User: The binder covers a patch of dodecin made of strands and a neighbouring helix. What would make this nanobody fit it better?

Target sequence: MSNHTYRVTEIFGTSPDGVDQAIRNGISRASRTLRNLDWFEVTQVRGQITDGEIAHWQVGLKVGFRLEDAD

Starting nanobody: QVQLQESGGGLVQAGGSLKLSCTASGLVPLLLIMGWFRQIARKKREFVASIATRDDTTNYLDSVKGRFIISRDDAKNTLYLQMNSLKPEDTAVYYCAADKVYIVGVVLEDYDYWGQGTQVTVSS

Folding the sequences together gives this model.
Amino acid sequence: MSNHTYRVTEIFGTSPDGVDQAIRNGISRASRTLRNLDWFEVTQVRGQITDGEIAHWQVGLKVGFRLEDAD
Amino acid sequence: QVQLQESGGGLVQAGGSLKLSCTASGLVPLLLIMGWFRQIARKKREFVASIATRDDTTNYLDSVKGRFIISRDDAKNTLYLQMNSLKPEDTAVYYCAADKVYIVGVVLEDYDYWGQGTQVTVSS
């Protein structure tokens, strides 16, 4: 019998190079800190506006990861 | 690119106080977490305190809770560490650090941006 316990945490990432890069920054850091990352869900996208231009992007993510060795 | 510069270190007697400052420059609005780490001689660098830039949520190393206060002044792009009731074991090089990623409920210890460090020496 195999059971998996999952946890969800919220991660935020930023980048001046677009939403894709902000997500990749967040997932890359989370992969170094948390084990067994399985999925993510974008919860928010925000942009910093400076002088009428988008200066950078901020993304909020829910990330699901599996805790090891559950019954 | 972000640059961090610490100041405010020095020699202080046990029981005394010191306030460290860290000025950030460059692409500062990208930072989602800022913190302080310290390196005690012949030991690994350890987390001291952090503050999230979104909502000022703080975390502290257990041994400094109640003695150290992390804060920031957004208008000056400056991070502070008020260190009270200092003990000889607080003697270390203190580093300012920051990162473009914030993970709720997890103490990050592997930041992308670091200052050069400032020495704090607490004499008995």
């Amino acid at each position: 019998m195999s059971n998996h316990t999952y946890r969800v945490t919220e991660i935020f990432g930023t980048s001046p190079d677009g939403v894709d890069q902000a997500i990749r920054n967040g997932i890359s850091r989370a992969s170094r800190t948390l084990r067994n990352l399985d999925w993510f869900e974008v919860t928010q996208v925000r942009g910093q506006i400076t002088d009428g231009e988008i200066a950078h992007w901020q993304v909020g993510l829910k990330v699901g990861f599996r805790l090891e060795d559950a019954d | 690119q972000v640059q961090l510069q610490e100041s405010g270190g020095g020699l202080v007697q046990a029981g005394g106080s010191l306030k460290l400052s860290c000025t950030a420059s460059g692409l500062v609005p990208l930072l989602l977490i800022m913190g302080w780490f310290r390196q005690i001689a012949r030991k690994k660098r350890e987390f001291v305190a952090s503050i999230a830039t979104r909502d000022d949520t703080t975390n502290y190393l257990d041994s400094v809770k109640g003695r150290f206060i992390i804060s920031r002044d957004d208008a000056k792009n400056t991070l502070y560490l008020q260190m009270n009731s200092l003990k000889p074991e607080d003697t270390a090089v203190y580093y300012c650090a920051a990162d473009k990623v914030y993970i709720v409920g997890v103490v990050l210890e592997d930041y992308d941006y670091w200052g050069q460090g400032t020495q704090v020496t607490v004499s008995s």

Reply: We can compare swaps in the binder with the baseline, the best design so far. Every structure and binding verdict here comes from computation, not experiment. Numbering is sequential along each chain, with no antibody scheme.

User: The first round is p.Arg54Phe+p.Lys100Glu. In CDR2, Arg54 rests on target Phe12, near the like-charged Arg46. In CDR3, Lys100 makes backbone hydrogen bonds with target Thr14. Is the prediction beneficial, detrimental or neutral?

Reply: Strongly detrimental. No reliable pose emerges. Both swaps remove positive charge, but their effects cannot be separated.

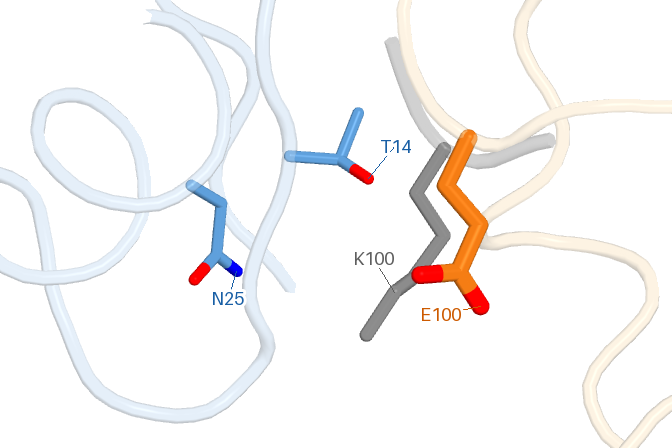
Swap p.Lys100Glu near target Thr14 and Asn25, with the old side chain gray, the new orange and target residues blue. Throughout, dashed lines are the polar contacts of just the one model drawn; only those that persist from model to model count as bonds in the text.

User: Does p.Arg54Thr+p.Val104Leu enhance predicted binding? Besides Arg54, it changes CDR3's Val104, whose backbone bonds to target Thr9 and Glu10.

Reply: No, it reduces it sharply, leaving the pose uncertain. Threonine may be too short to reach target Phe12, or leucine may suit strand pairing less than valine.

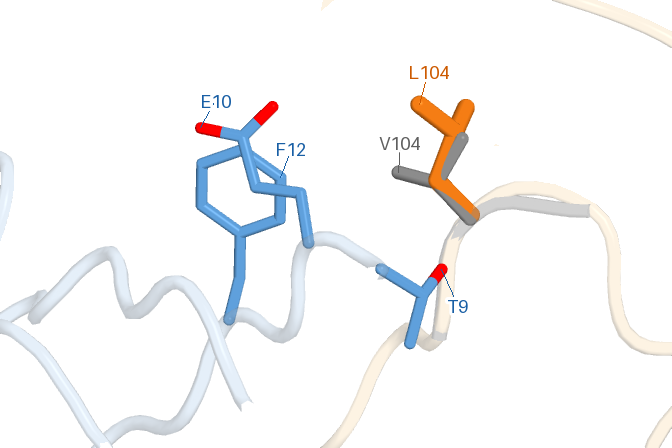
Swap p.Val104Leu beside target Thr9, Glu10 and Phe12.

User: In CDR3, Leu108 leans on the target helix's Arg29, and Asp112 forms a salt bridge with it. What does p.Leu108Pro+p.Asp112Glu do to predicted affinity?

Reply: It reduces it greatly, with no dependable placement. Proline could distort the loop, while glutamate keeps the charge but changes its reach.

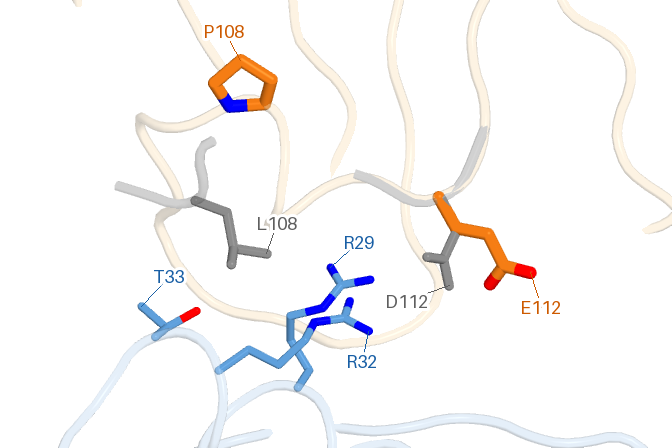
Variant p.Leu108Pro+p.Asp112Glu overlaid on the earlier pose, with target Arg29, Arg32 and Thr33.

User: CDR3's Asp99 also pairs with target Arg29, while Ile103 nestles against target Ile11 and Ala30. True or false: p.Asp99Gln+p.Ile103Met is predicted to outperform the baseline.

Reply: False, it falls far behind and has no convincing pose. Glutamine cannot form a salt bridge, and flexible methionine may fit less snugly between strand and helix.

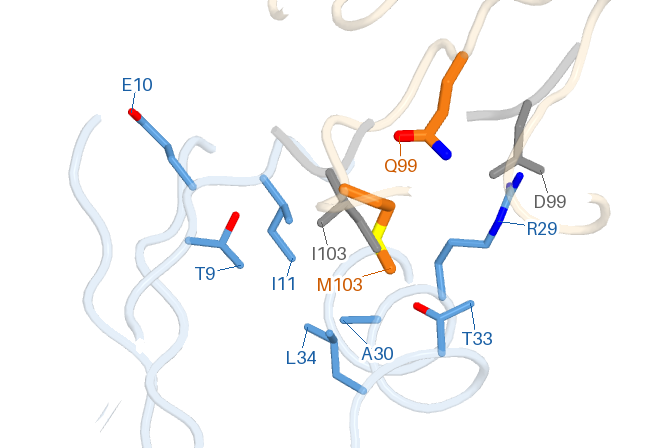
Swaps p.Asp99Gln+p.Ile103Met near target Ile11, Arg29 and Ala30.

User: CDR3's Tyr102 lies against target Phe12 and pairs with its backbone. Which label fits p.Tyr102Asn+p.Asp112Ser, which also changes that partner of target Arg29?

Reply: Heavily detrimental in the prediction, with the pose unresolved. Losing an aromatic ring and a salt bridge together probably weakens the hold on both strand and helix.

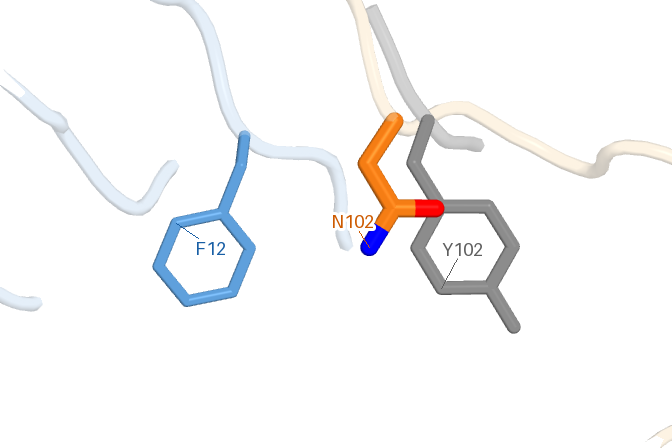
Swap p.Tyr102Asn beside target Phe12.

User: Does p.Leu32Lys+p.Tyr111Gln improve modelled binding? CDR1's Leu32 covers target Phe12, Gly13 and Thr14, while CDR3's Tyr111 only grazes target Arg29.

Reply: No, it drops steeply, and no trustworthy pose forms. A charge on that largely nonpolar patch is a plausible cause.

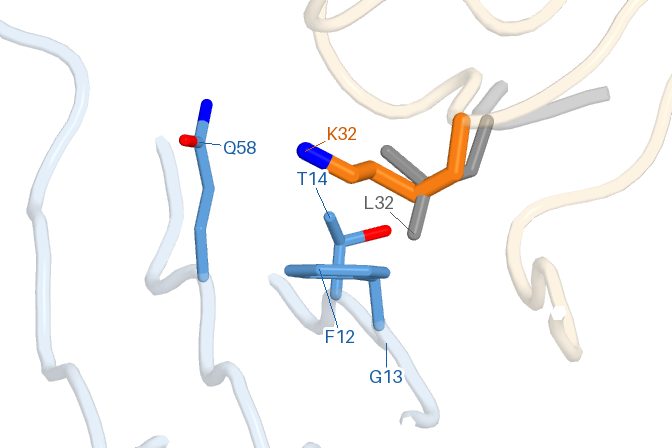
Swap p.Leu32Lys near target Phe12, Gly13, Thr14 and Gln58.

User: How does p.Tyr102Phe+p.Gly105Asn affect expected affinity? Tyr102 sits on target Phe12, and CDR3's Gly105 has no lasting contact.

Reply: It reduces it. Binder Phe102 keeps the backbone bond but stops packing against target Phe12, and binder Leu30 loses its packing on target Thr14. Asn105 finds no partner. Reduced ring contact may matter, as may glycine's lost flexibility.

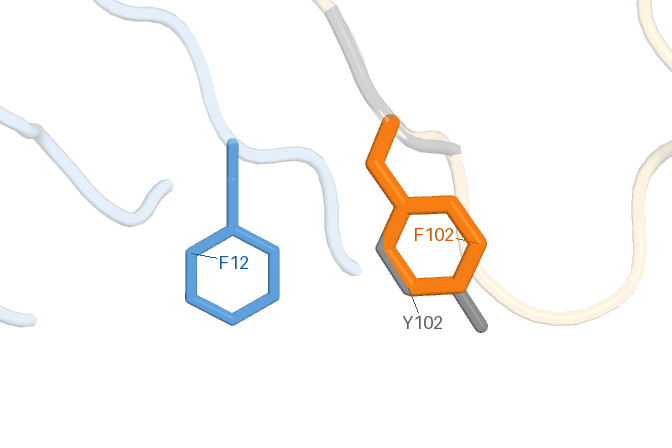
Swap p.Tyr102Phe beside target Phe12.

User: CDR1's Pro29 just brushes target His56, and CDR3's Glu109 holds nothing consistently. True or false: p.Pro29Glu+p.Glu109Asp should beat the baseline.

Reply: False, they are predicted roughly to tie, so the baseline stays. Binder Glu29 skims target Gln48 and His56, and Asp109 remains free, suggesting both positions are peripheral. Elsewhere, binder Val106 meets target Thr33 and Asp110 gains a salt bridge to target Arg29, while Leu30's packing on target Thr14 goes.

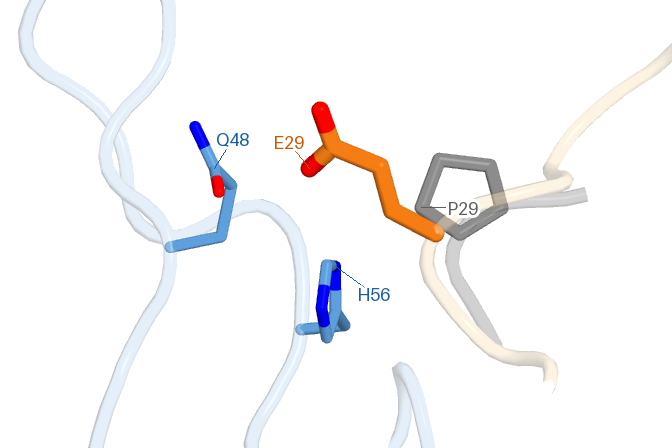
Swap p.Pro29Glu near target Gln48 and His56.

User: How would you label p.Pro29Thr+p.Ile103Asn, changing that proline and the isoleucine against target Ile11 and Ala30?

Reply: Predicted to be severely detrimental, without a credible pose. Since binder position 29 tolerated glutamate, the likelier cause is polar asparagine in a hydrophobic niche.

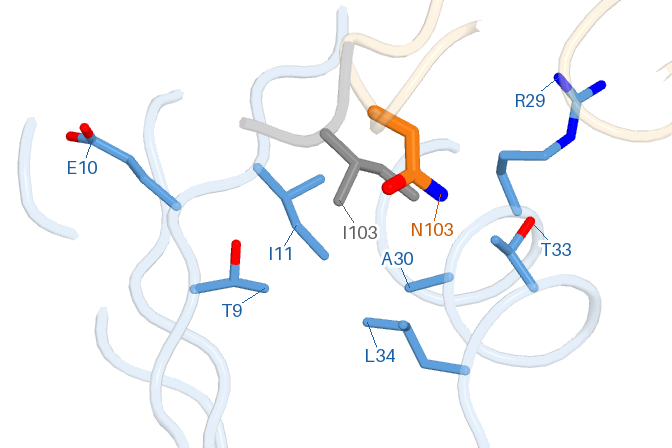
Swap p.Ile103Asn overlaid on the earlier pose, near target Ile11 and Ala30.

User: Does p.Leu32Ile+p.Asp110Ser strengthen predicted binding? Leu32 spans target Phe12 to Thr14. CDR3's Asp110 makes a backbone hydrogen bond with target Arg29 and a salt bridge with Arg32.

Reply: No, it weakens it. Binder Ile32 keeps target Phe12 and Thr14 but trades Gly13 for Gln58. Binder Ser110 retains the hydrogen bond without the salt bridge, which may explain the decline.

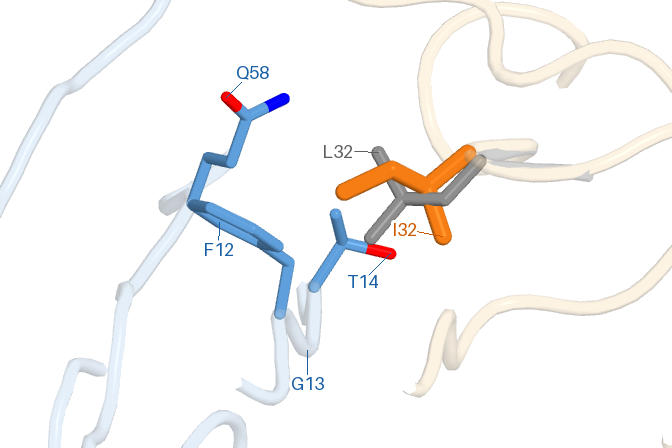
Swap p.Leu32Ile near target Phe12, Gly13, Thr14 and Gln58.

User: CDR3's Val101 tucks against the target helix at Asn25, Gly26 and Arg29, and Tyr102 lies on target Phe12. What happens to computed affinity with p.Val101Ser+p.Tyr102Trp?

Reply: It falls a long way, and the pose is unsettled. Serine would offer the helix little nonpolar surface, though this pair cannot show which swap is responsible.

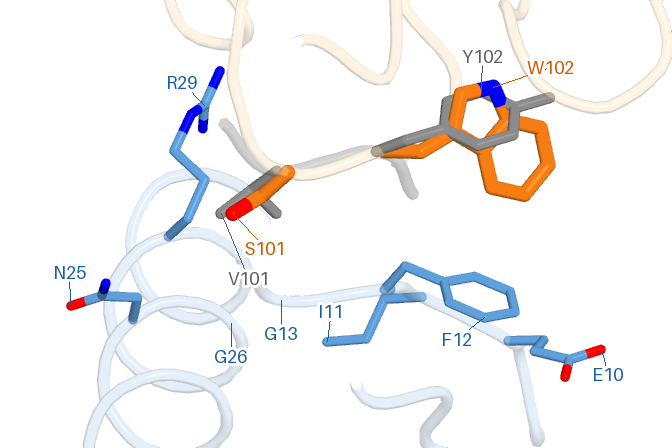
Swaps p.Val101Ser+p.Tyr102Trp near target Phe12, Asn25, Gly26 and Arg29.

User: True or false: p.Val101Met+p.Ile103Gly, changing the valine on the helix and the isoleucine on target Ile11, is expected to outperform the baseline.

Reply: False, it underperforms badly, with no reliable docking. Methionine may crowd the helix, while glycine would leave a gap and loosen the loop.

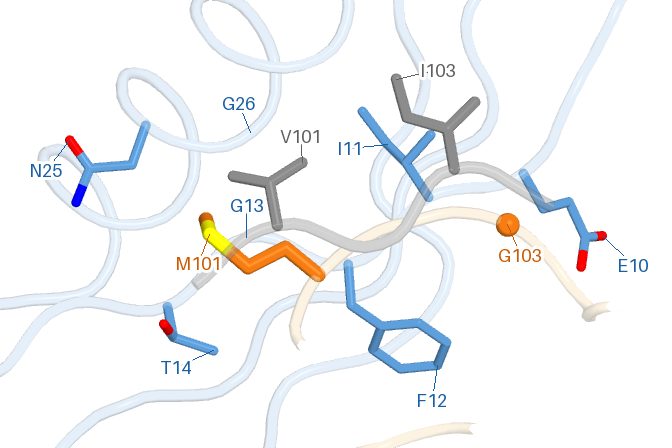
Swaps p.Val101Met+p.Ile103Gly near target Ile11, Asn25 and Gly26.

User: Choose a label for p.Leu32Val+p.Val101Ile, altering the leucine over target Gly13 and the valine against target Gly26.

Reply: Strongly detrimental, as predicted, and the placement is uncertain. Both remain hydrophobic, so shape probably matters: valine may fall short, or isoleucine may overfill the space.

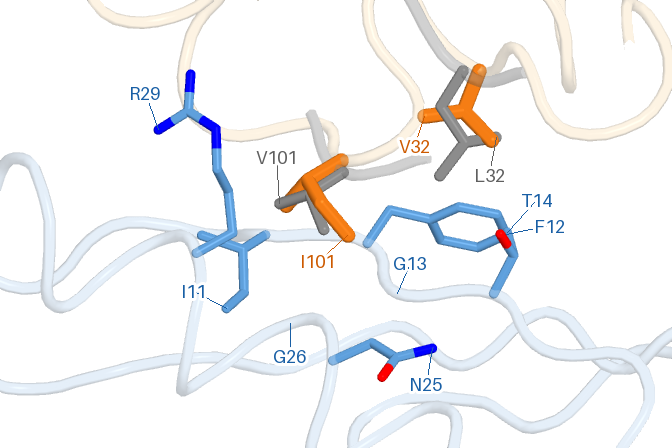
Swaps p.Leu32Val+p.Val101Ile near target Phe12, Gly13, Gly26 and Arg29.

User: Does p.Ile103Phe+p.Asp110Gln enhance modelled binding? The old residues contact target Ile11 and Ala30, and target Arg29 and Arg32, respectively.

Reply: No, it reduces it, and the pose is doubtful. The ring may be too bulky for the niche, and glutamine gives up the charge pairing.

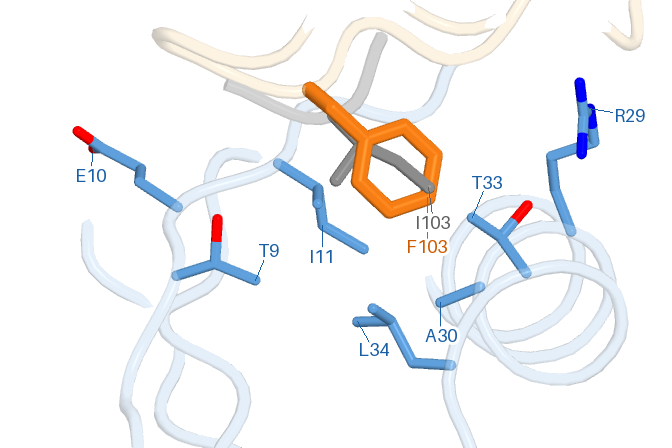
Swap p.Ile103Phe near target Ile11, Ala30 and Thr33.

User: What does p.Tyr102Trp+p.Leu108Tyr do to predicted affinity? Tyr102 rests on target Phe12, and Leu108 on target Arg29.

Reply: It raises it, making this the new baseline. Binder Trp102 keeps both the packing and the backbone bond, and Tyr108 lies on target Arg29. Binder Asp110 gains a salt bridge to that arginine, while Leu30 loses its packing on target Thr14, but both shifts also accompanied the earlier tie. Broader aromatic surfaces may help, though neither swap can claim the credit alone. Tryptophan's success here suggests serine caused the trouble in their earlier pairing.

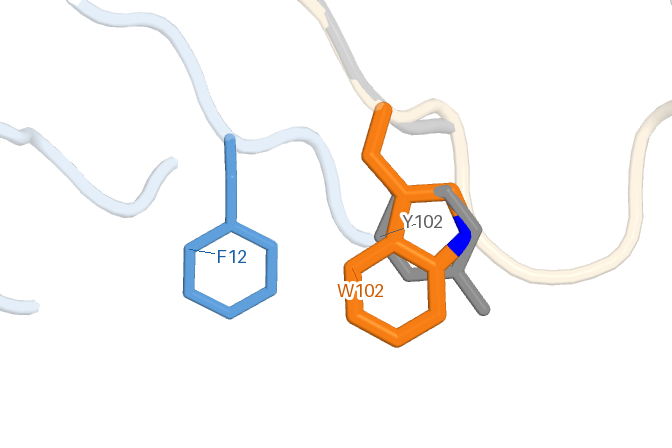
Swap p.Tyr102Trp beside target Phe12.

User: In this baseline, Arg54 contacts target Phe12 and Gln58, hydrogen-bonds to Gln44 and Gln58, and remains near Arg46. Tyr111 grazes target Arg29. True or false: p.Arg54Lys+p.Tyr111Lys is predicted to do better.

Reply: True, and both swaps carry forward. Binder Lys54 keeps target Phe12 and the Gln58 hydrogen bond, loses Gln44, and still neighbours Arg46. Binder Lys111 hardly reaches target Arg29, and Ile103 loses target Ala30. These contacts don't explain the gain.

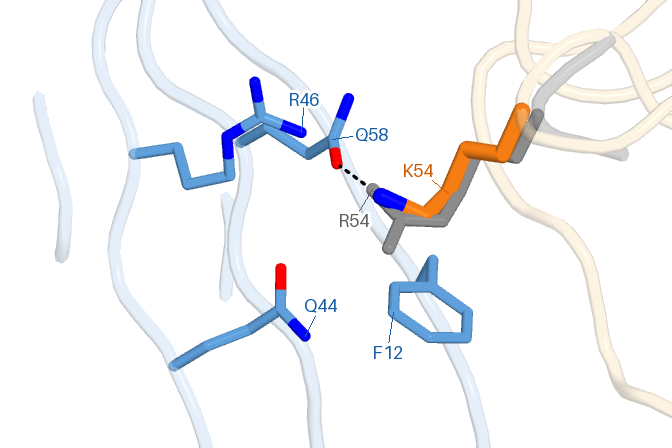
Swap p.Arg54Lys near target Phe12, Gln44, Arg46 and Gln58.

User: Which label suits p.Lys100Gly+p.Asp110His? Lys100 bonds through its backbone to target Thr14, and Asp110 now forms salt bridges with target Arg29 and Arg32.

Reply: Sharply detrimental in the prediction, with no dependable pose, so the baseline stands. Glycine may loosen the strand pairing, and histidine cannot replace the negative charge.

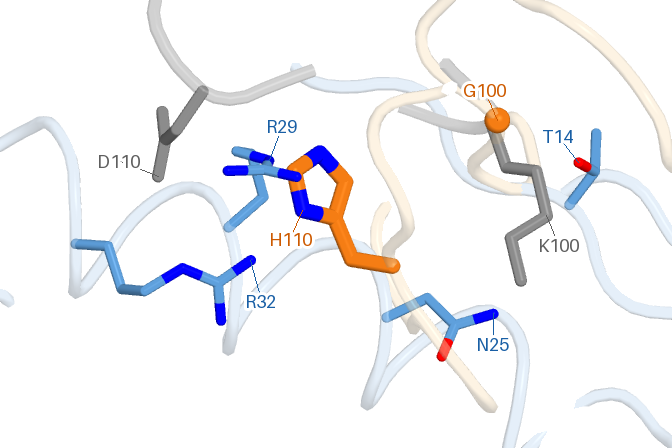
Variant p.Lys100Gly+p.Asp110His overlaid on the earlier pose, with target Thr14, Arg29 and Arg32.

User: Which design is best overall?

Reply: The one carrying p.Arg54Lys+p.Tyr102Trp+p.Leu108Tyr+p.Tyr111Lys. Its predicted binding is far better than the start's, with moderate confidence in the interface.

Final nanobody: QVQLQESGGGLVQAGGSLKLSCTASGLVPLLLIMGWFRQIARKKREFVASIATKDDTTNYLDSVKGRFIISRDDAKNTLYLQMNSLKPEDTAVYYCAADKVWIVGVVYEDKDYWGQGTQVTVSS

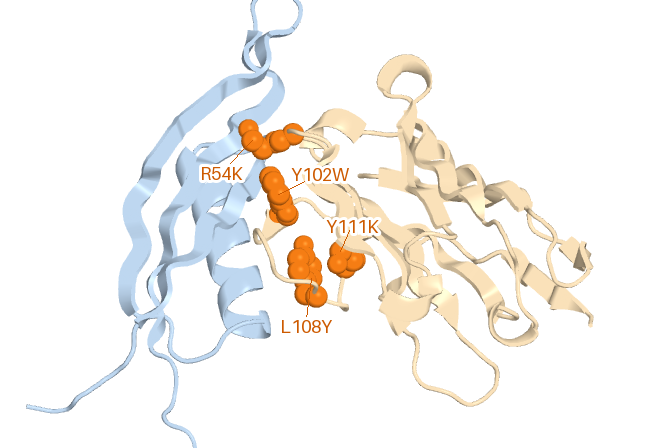
The final complex, with the target pale blue, the binder pale orange and side chains differing from the start as orange spheres.

User: So what does this target want?

Reply: The predictions favor a CDR3 that pairs with the target strand, through binder positions 100, 102 and 104, while gripping the helix. On the binder, they favor Trp102 and Leu32 over target Phe12, with Lys54 alongside, compact Val101 against the helix, and branched Ile103 on target Ile11. Target Arg29 suits binder Tyr108 and the acidic Asp99, Asp110 and Asp112, with Asp110 also reaching target Arg32.

They argue against removing those acids, resizing binder positions 101 and 103 or making them polar, charging position 32, and putting glycine or proline into the contacting stretches of CDR3. Since every swap came in a pair, each single-position preference remains an inference.